# Substitutions in a minibinder against a DUF86 domain-containing protein

The target is a DUF86 domain-containing protein from Candidatus Uhrbacteria.

Target sequence: MASKSDDLYIEHILEASDQIIHYVDGLDWQDFIQDRKTHDACIRQIEIIGEAAKRLSNNCTNAVDLPWKEITGTRDFLIHNYAEVDLRSLWTTIQEDIPVLKERLNNFLIGKTYL

Starting binder: GLSKEEQKEIMKAFNNFVRAVLKVIEIMRKTVKAIFKALGAEGNKELEKMEKEGLRQVNRLETAAQAEYRKVRRELLAEFDKMDQ

In silico complex, binder last:
């Protein structure tokens, strides 16, 4: 059973996920590669997601089928050589991984028994 | 105030309602895809652009619904906590 603090961290993850989707809304790849402010904003939100995920209880992470180790390490994966951002990996994360994370956590919240 | 059992029933009803809303949104997404498939959109750039825009609007609606759910859920749980004091 997820704790009350798990609810807080899940909400932080979902809000950050929504912000990422908002930042890239309407952009194609060519738009994205030229938009440094958007890269930085998305990376900031990914950091928030990773930090919130680290604080989830084992009960929560065992109940939700997500790659939690990868989620907590995504920022480090995306940034190489000091501050060099792997834009293709960032774009793939945003387009493929963020929607799955969002779906699984929203479904988890809807399915929780009230305590 | 509300009993714990009444609180559980309210949350269950609210969650069931939200599930129904999200199912309708999924039907909307599938309907957009089916319409453009029937129109022969594959390989037609103008139709593909129209389909992409339609799916974008459905996705925006879904995001808004999920965010509103989280807000209302948080407010309900906070009110229940006040009642238990």
């Amino acid at each position: 059973m997820a704790s009350k603090s798990d609810d807080l961290y899940i909400e932080h993850i979902l809000e950050a996920s929504d912000q990422i989707i908002h930042y890239v809304d309407g952009l194609d790849w060519q738009d994205f590669i030229q938009d440094r402010k958007t890269h930085d904003a998305c990376i900031r939100q990914i950091e928030i997601i990773g930090e919130a995920a680290k604080r989830l209880s084992n009960n929560c992470t065992n109940a939700v089928d997500l790659p939690w180790k990868e989620i907590t390490g995504t920022r480090d994966f995306l940034i190489h050589n000091y501050a060099e951002v792997d834009l293709r990996s960032l774009w793939t994360t945003i387009q493929e991984d963020i929607p799955v994370l969002k779906e699984r956590l929203n479904n988890f919240l809807i399915g929780k028994t009230y305590l | 105030g509300l009993s714990k059992e009444e609180q559980k029933e309210i949350m269950k009803a609210f969650n069931n309602f939200v599930r129904a809303v999200l199912k309708v949104i999924e039907i909307m997404r599938k309907t957009v895809k089916a319409i453009f498939k029937a129109l022969g959109a594959e390989g037609n750039k103008e139709l593909e652009k129209m389909e992409k825009e339609g799916l974008r609007q459905v996705n925006r609606l879904e995001t808004a619904a999920q965010a509103e759910y989280r807000k209302v859920r948080r407010e309900l749980l906070a009110e229940f906590d006040k009642m238990d004091q």

All structures and binding outcomes here are computed predictions, and none comes from an experiment.

1. What does K8A, in the binder's first helix, do to the starting design? It is predicted to be beneficial. Ala8 rests against target Tyr114 as the lysine did, so a long, charged side chain seems unnecessary here. Binder Val18 gains contact with target Ile110, while binder Gln7 and Phe80 lose theirs with target Tyr114, leaving the source of the gain unclear. This mutant becomes the working design.

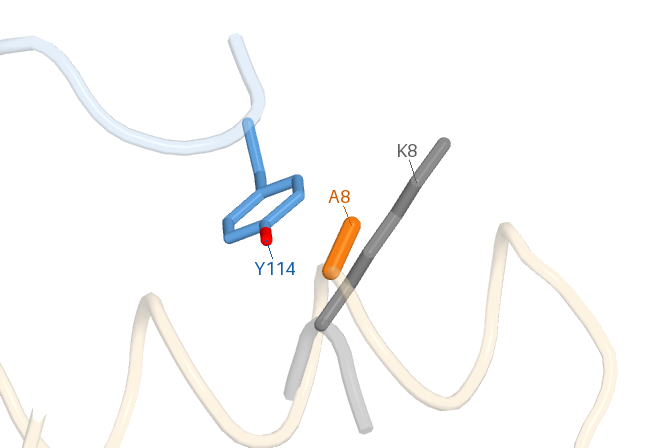
K8A beside target Tyr114, with the old side chain in gray, the new one in orange and the target in blue. Each close-up shows one of several predicted models, with close polar atoms joined by dashes; a bond that most other predictions lack is treated as absent in the text.

2. Can glutamine replace arginine in the binder's second helix, as R70Q? The substitution is computed to be strongly unfavorable. Arg70 lies against target Leu14 and Leu109, forms a salt bridge with target Asp18 and hydrogen-bonds to target Asn106. A shorter, uncharged side chain probably cannot do all this, though the mutant has no reliably modelled binding mode to inspect. Arg70 stays.

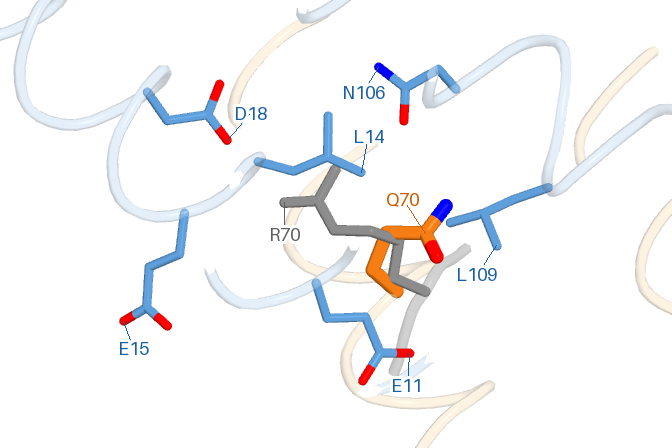
R70Q with target Leu14, Asp18, Asn106 and Leu109.

3. How does L22T, in the first helix, fare? It is predicted to be deleterious and is dropped. Leu22 only grazes target Ile110, and threonine makes no lasting contact. Binder Tyr69 also loses contacts with target Leu109 and Ile110, although binder Arg73 now meets that leucine. Leu22 may therefore act indirectly, by supporting the nonpolar packing nearby.

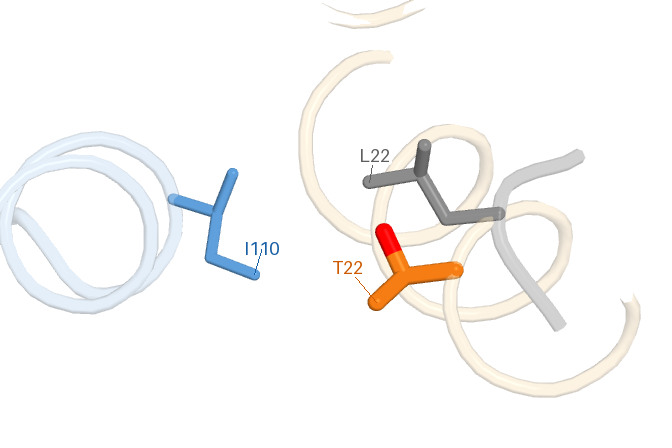
L22T near target Ile110.

4. What follows from R73L, in the second helix? The mutant is computed to be highly unfavorable and is set aside. Arg73 forms a salt bridge with target Asp7, which leucine cannot do. Losing that charge pair is a plausible cause, but the mutant's placement on the target is too uncertain to show new contacts.

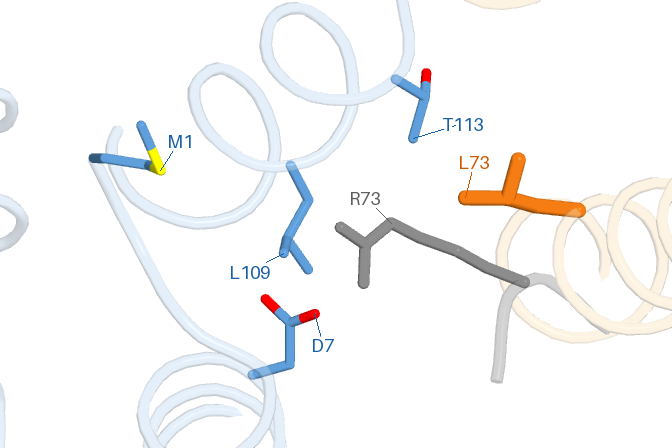
R73L with target Asp7, Leu109 and Thr113.

5. Does V72I, in the second helix, change predicted binding? Its computed effect is neutral. Neither valine nor the slightly larger isoleucine makes persistent contact with the target, which fits a position outside the interface. The working design keeps Val72.

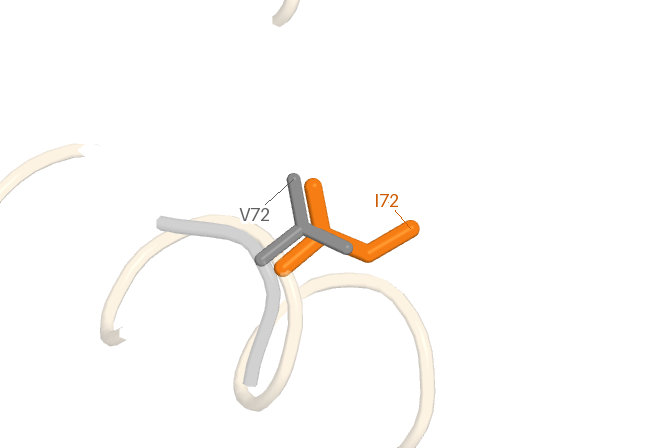
V72I, with no target residue close enough to be drawn.

6. What happens with histidine at binder position 70, as R70H? The prediction is strongly deleterious. Histidine still touches target Leu14 and hydrogen-bonds to target Asn106, but loses target Leu109 and the salt bridge with target Asp18. A new hydrogen bond from binder Gln66 to target Lys102 does not compensate. Arginine's reach and charge appear to matter, and it is retained.

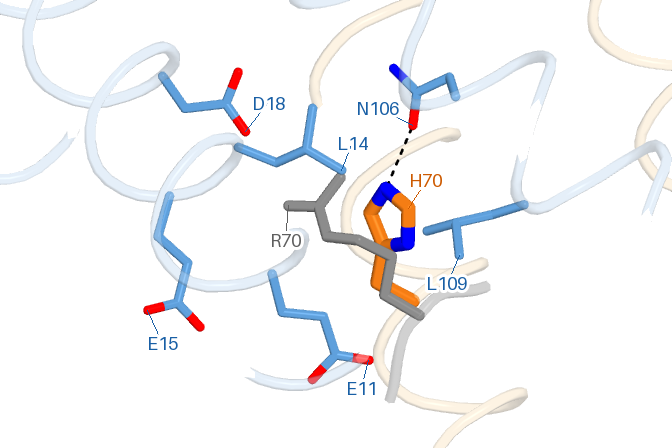
R70H with target Leu14, Asp18, Asn106 and Leu109.

7. How does an aromatic ring suit the first helix in N15F? It is computed to be very unfavorable, so Asn15 stays. The asparagine touches target Ile110 and hydrogen-bonds to its backbone. Phenylalanine lies against target Ile110 and Thr113 but cannot form that bond. Binder Arg19 and Tyr69 also lose their bonds to the target backbone, and binder Ala8 leaves target Tyr114, suggesting that the ring disturbs the surrounding fit.

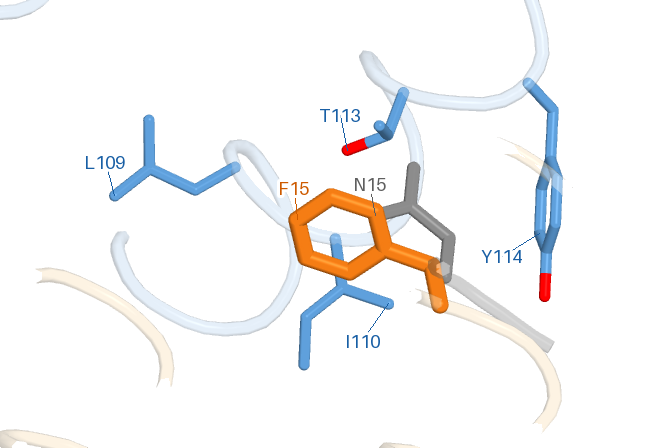
N15F with target Leu109, Ile110, Thr113 and Tyr114.

8. What about a smaller nonpolar residue there, as N15I? This mutant is predicted to be deleterious, though less so than N15F, and is not kept. Isoleucine touches target Ile110 without the backbone hydrogen bond. Binder Val18 loses its contact with that residue and binder Arg19 its bond to it, while binder Ala8 again leaves target Tyr114. Both mutants suggest that nonpolar contact cannot replace the amide's hydrogen bonding.

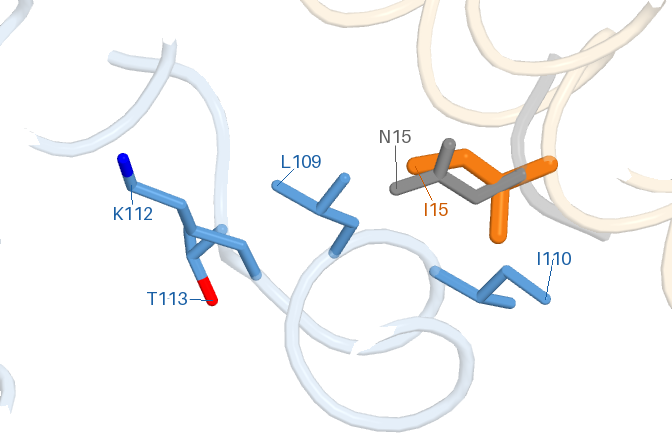
N15I with target Leu109, Ile110, Lys112 and Thr113.

9. What is the effect of R56H, in the second helix? It is computed to be unfavorable. The salt bridge from Arg56 to target Asp25 becomes a hydrogen bond, and the mostly uncharged histidine is probably a poorer partner for a carboxylate. Binder Ala8 gains contact with target Leu115, but the working design keeps Arg56.

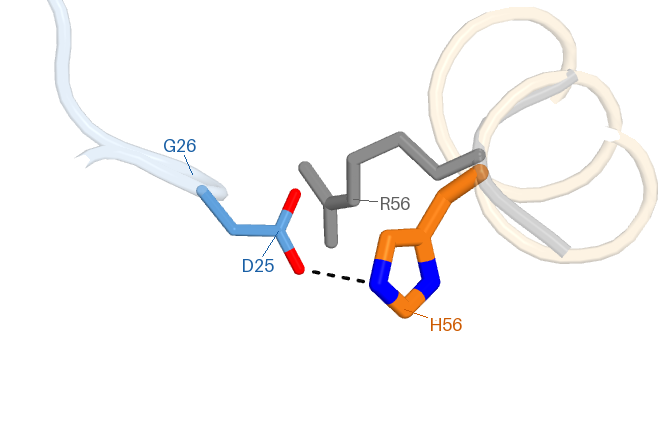
R56H near target Asp25 and Gly26.

10. Can tyrosine serve at binder position 73, as R73Y? The substitution is predicted to be severely deleterious and is discarded. As with leucine, no dependable arrangement of the complex emerges. Both replacements lack the charge that pairs Arg73 with target Asp7, so bulk alone seems insufficient, even with a hydroxyl group.

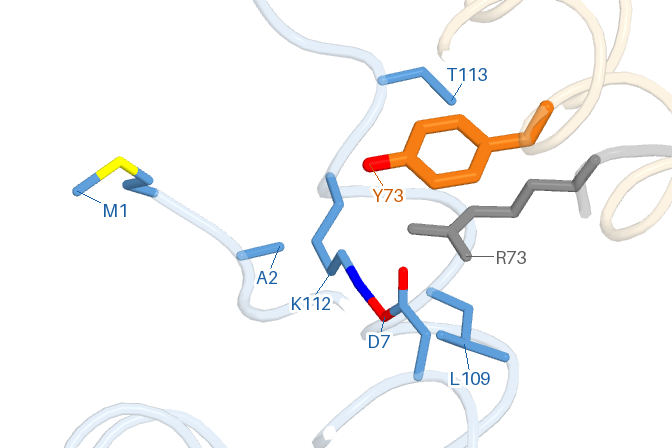
R73Y with target Asp7, Leu109, Lys112 and Thr113.

11. How does K12N, in the first helix, compare with the working design? It is computed to be favorable. Lys12 has no stable partner on the target, whereas Asn12 sits against target Tyr114 and hydrogen-bonds to its backbone. Binder Ala8 also gains target Leu115, and binder Asn15 bonds to the backbone of target Lys112. The short amide appears to help secure the target's C-terminal tail. K12N is carried forward with K8A.

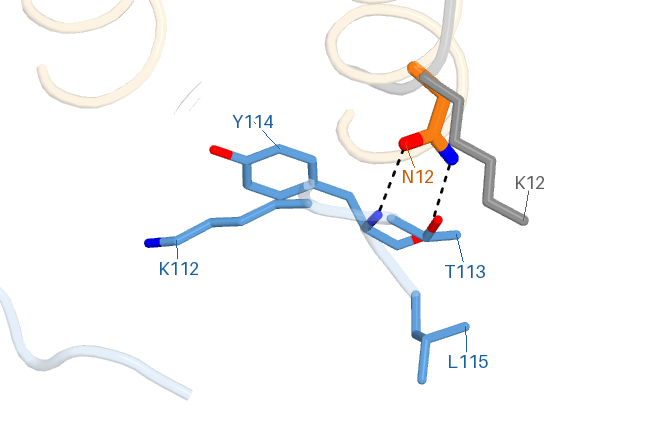
K12N with target Lys112, Thr113, Tyr114 and Leu115.

12. What does L77Y, late in the second helix, do? It is predicted to be deleterious. Leu77 only brushes target Asp7 and Tyr114, while the new tyrosine makes fuller contact with the latter. The contacts do not explain the result, and Leu77 remains.

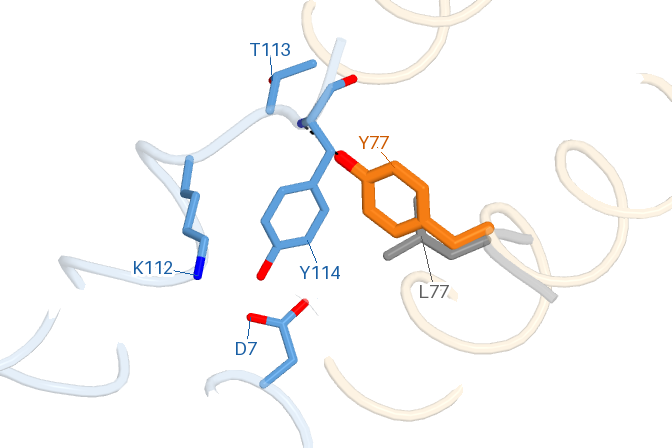
L77Y with target Asp7, Lys112, Thr113 and Tyr114.

13. How does a branched side chain fare at binder position 8, as A8V? The computed outcome is unfavorable. Valine touches target Tyr114 and Leu115 just as alanine does, and binder Arg19 gains a bond to the backbone of target Lys112. These contacts reveal no penalty, although valine's lower helix propensity could supply one. Ala8 stays.

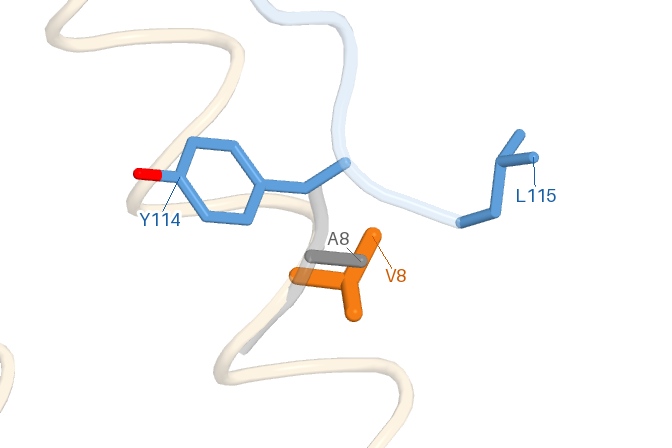
A8V beside target Tyr114 and Leu115.

14. What comes of reversing a charge in the second helix with E62K? The reversal is predicted to be beneficial. Glu62 has no regular contact with the target, but Lys62 forms a salt bridge with target Glu103. Binder Arg56 also settles against target Asp25. The gain probably comes from facing an acidic residue with a complementary charge, and E62K joins the working design.

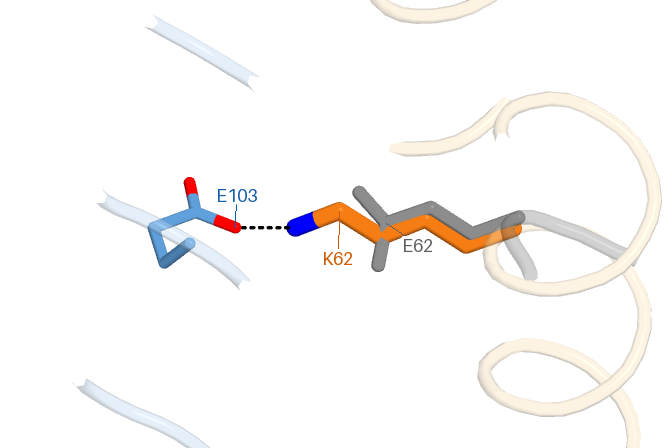
E62K near target Glu103.

15. Does removing a charge from the first helix with R19Q matter? It is predicted to be neutral. Like arginine, glutamine lies against target Ile110 and hydrogen-bonds to its backbone. This position seems to use a hydrogen-bond donor without needing a charge. The working design retains Arg19.

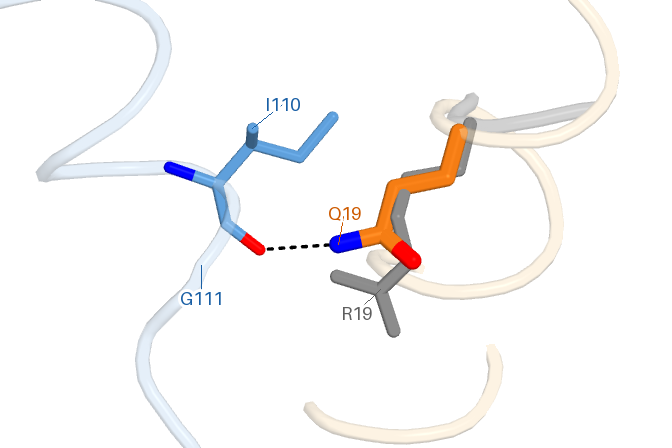
R19Q near target Ile110 and Gly111.

16. What happens when N12K restores the binder's original lysine? The mutant is computed to be strongly unfavorable. Position 12 loses both its packing and its backbone bond with target Tyr114, and binder Asn15 loses its bond to target Lys112. This supports the inference that Asn12 helps hold the target's tail, and it is kept.

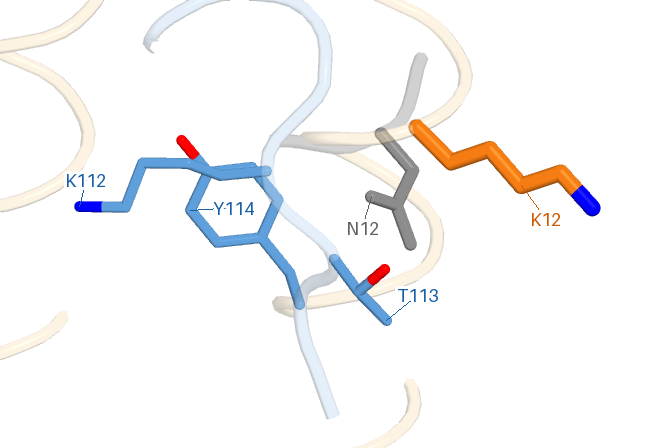
N12K with target Lys112, Thr113 and Tyr114.

17. Is lysine interchangeable with the binder's arginine in R70K? The exchange is predicted to be highly deleterious. Lysine only skims target Leu14 and Asp18, without the salt bridge or the contacts with target Asn106 and Leu109. Binder Arg56 also loses target Asp25, and binder Thr63 loses target Asp18. Positive charge alone seems inadequate, probably because arginine's broad guanidinium group can engage several partners at once. Arg70 is retained.

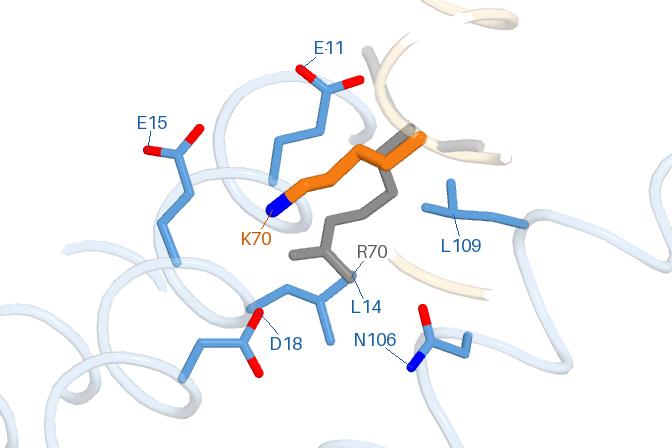
R70K with target Leu14, Asp18, Asn106 and Leu109.

18. What is the result of T63R, in the second helix? It is computed to be unfavorable. Thr63 rests on target Asp18 and hydrogen-bonds to target Lys102. Arginine instead reaches target Ile21 and brings its positive charge close to that lysine. Trading a hydrogen bond for repulsion is the likely cost, so Thr63 stays.

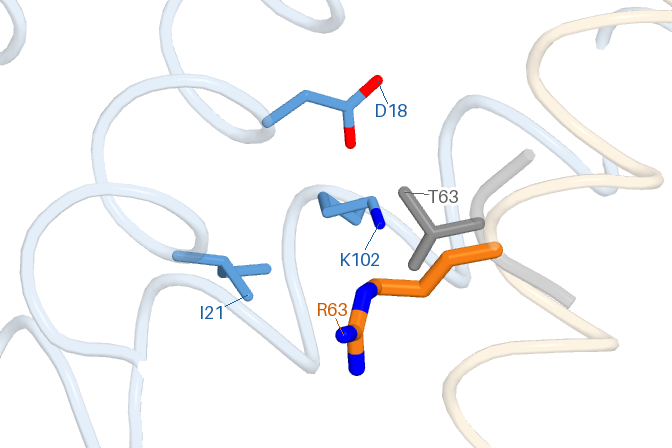
T63R with target Asp18, Ile21 and Lys102.

19. How does shortening a second-helix side chain with Q66T turn out? The predicted effect is neutral. Threonine keeps glutamine's contact with target Asn106 but not its hydrogen bond, which suggests that this bond contributes little. Gln66 remains in the working design.

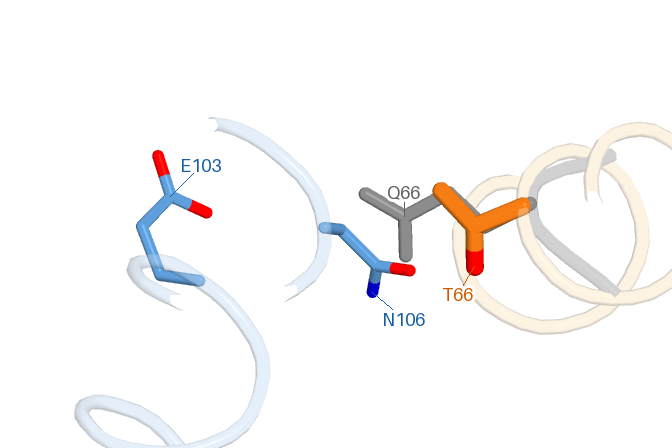
Q66T near target Glu103 and Asn106.

The best design overall carries K8A, K12N and E62K. Together they are computed to be strongly favorable relative to the start, and the interface is modelled with confidence.

Final binder: GLSKEEQAEIMNAFNNFVRAVLKVIEIMRKTVKAIFKALGAEGNKELEKMEKEGLRQVNRLKTAAQAEYRKVRRELLAEFDKMDQ

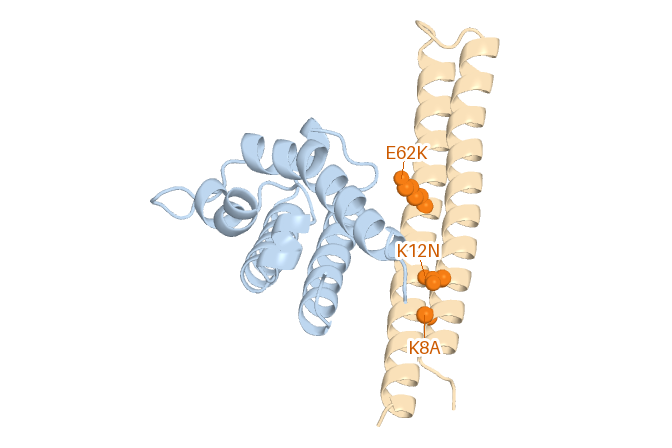
The final complex, with the target in pale blue, the binder in pale orange and the side chains changed by K8A, K12N and E62K as orange spheres.

Against this target, the predictions favor a second helix that presents positive side chains to acidic residues. Binder Arg70, facing target Asp18, and binder Arg73, facing target Asp7, are especially sensitive: every replacement tried is strongly unfavorable, even lysine at position 70. The binder also does best with Arg56 opposite target Asp25, Lys62 opposite target Glu103, and the small, polar Thr63 beside target Lys102.

On the binder's first helix, the predictions favor a small Ala8 against target Tyr114 and Leu115, with asparagines at positions 12 and 15 hydrogen-bonding to the backbone of the target's tail. Binder Leu22 is worth keeping, perhaps because it supports binder Tyr69 against target Leu109 and Ile110. The binder tolerates glutamine at 19, threonine at 66 and isoleucine at 72. It is predicted to fare better by avoiding nonpolar residues at 15, lysine at 12, valine at 8, tyrosine at 77 and a long, positive side chain at 63.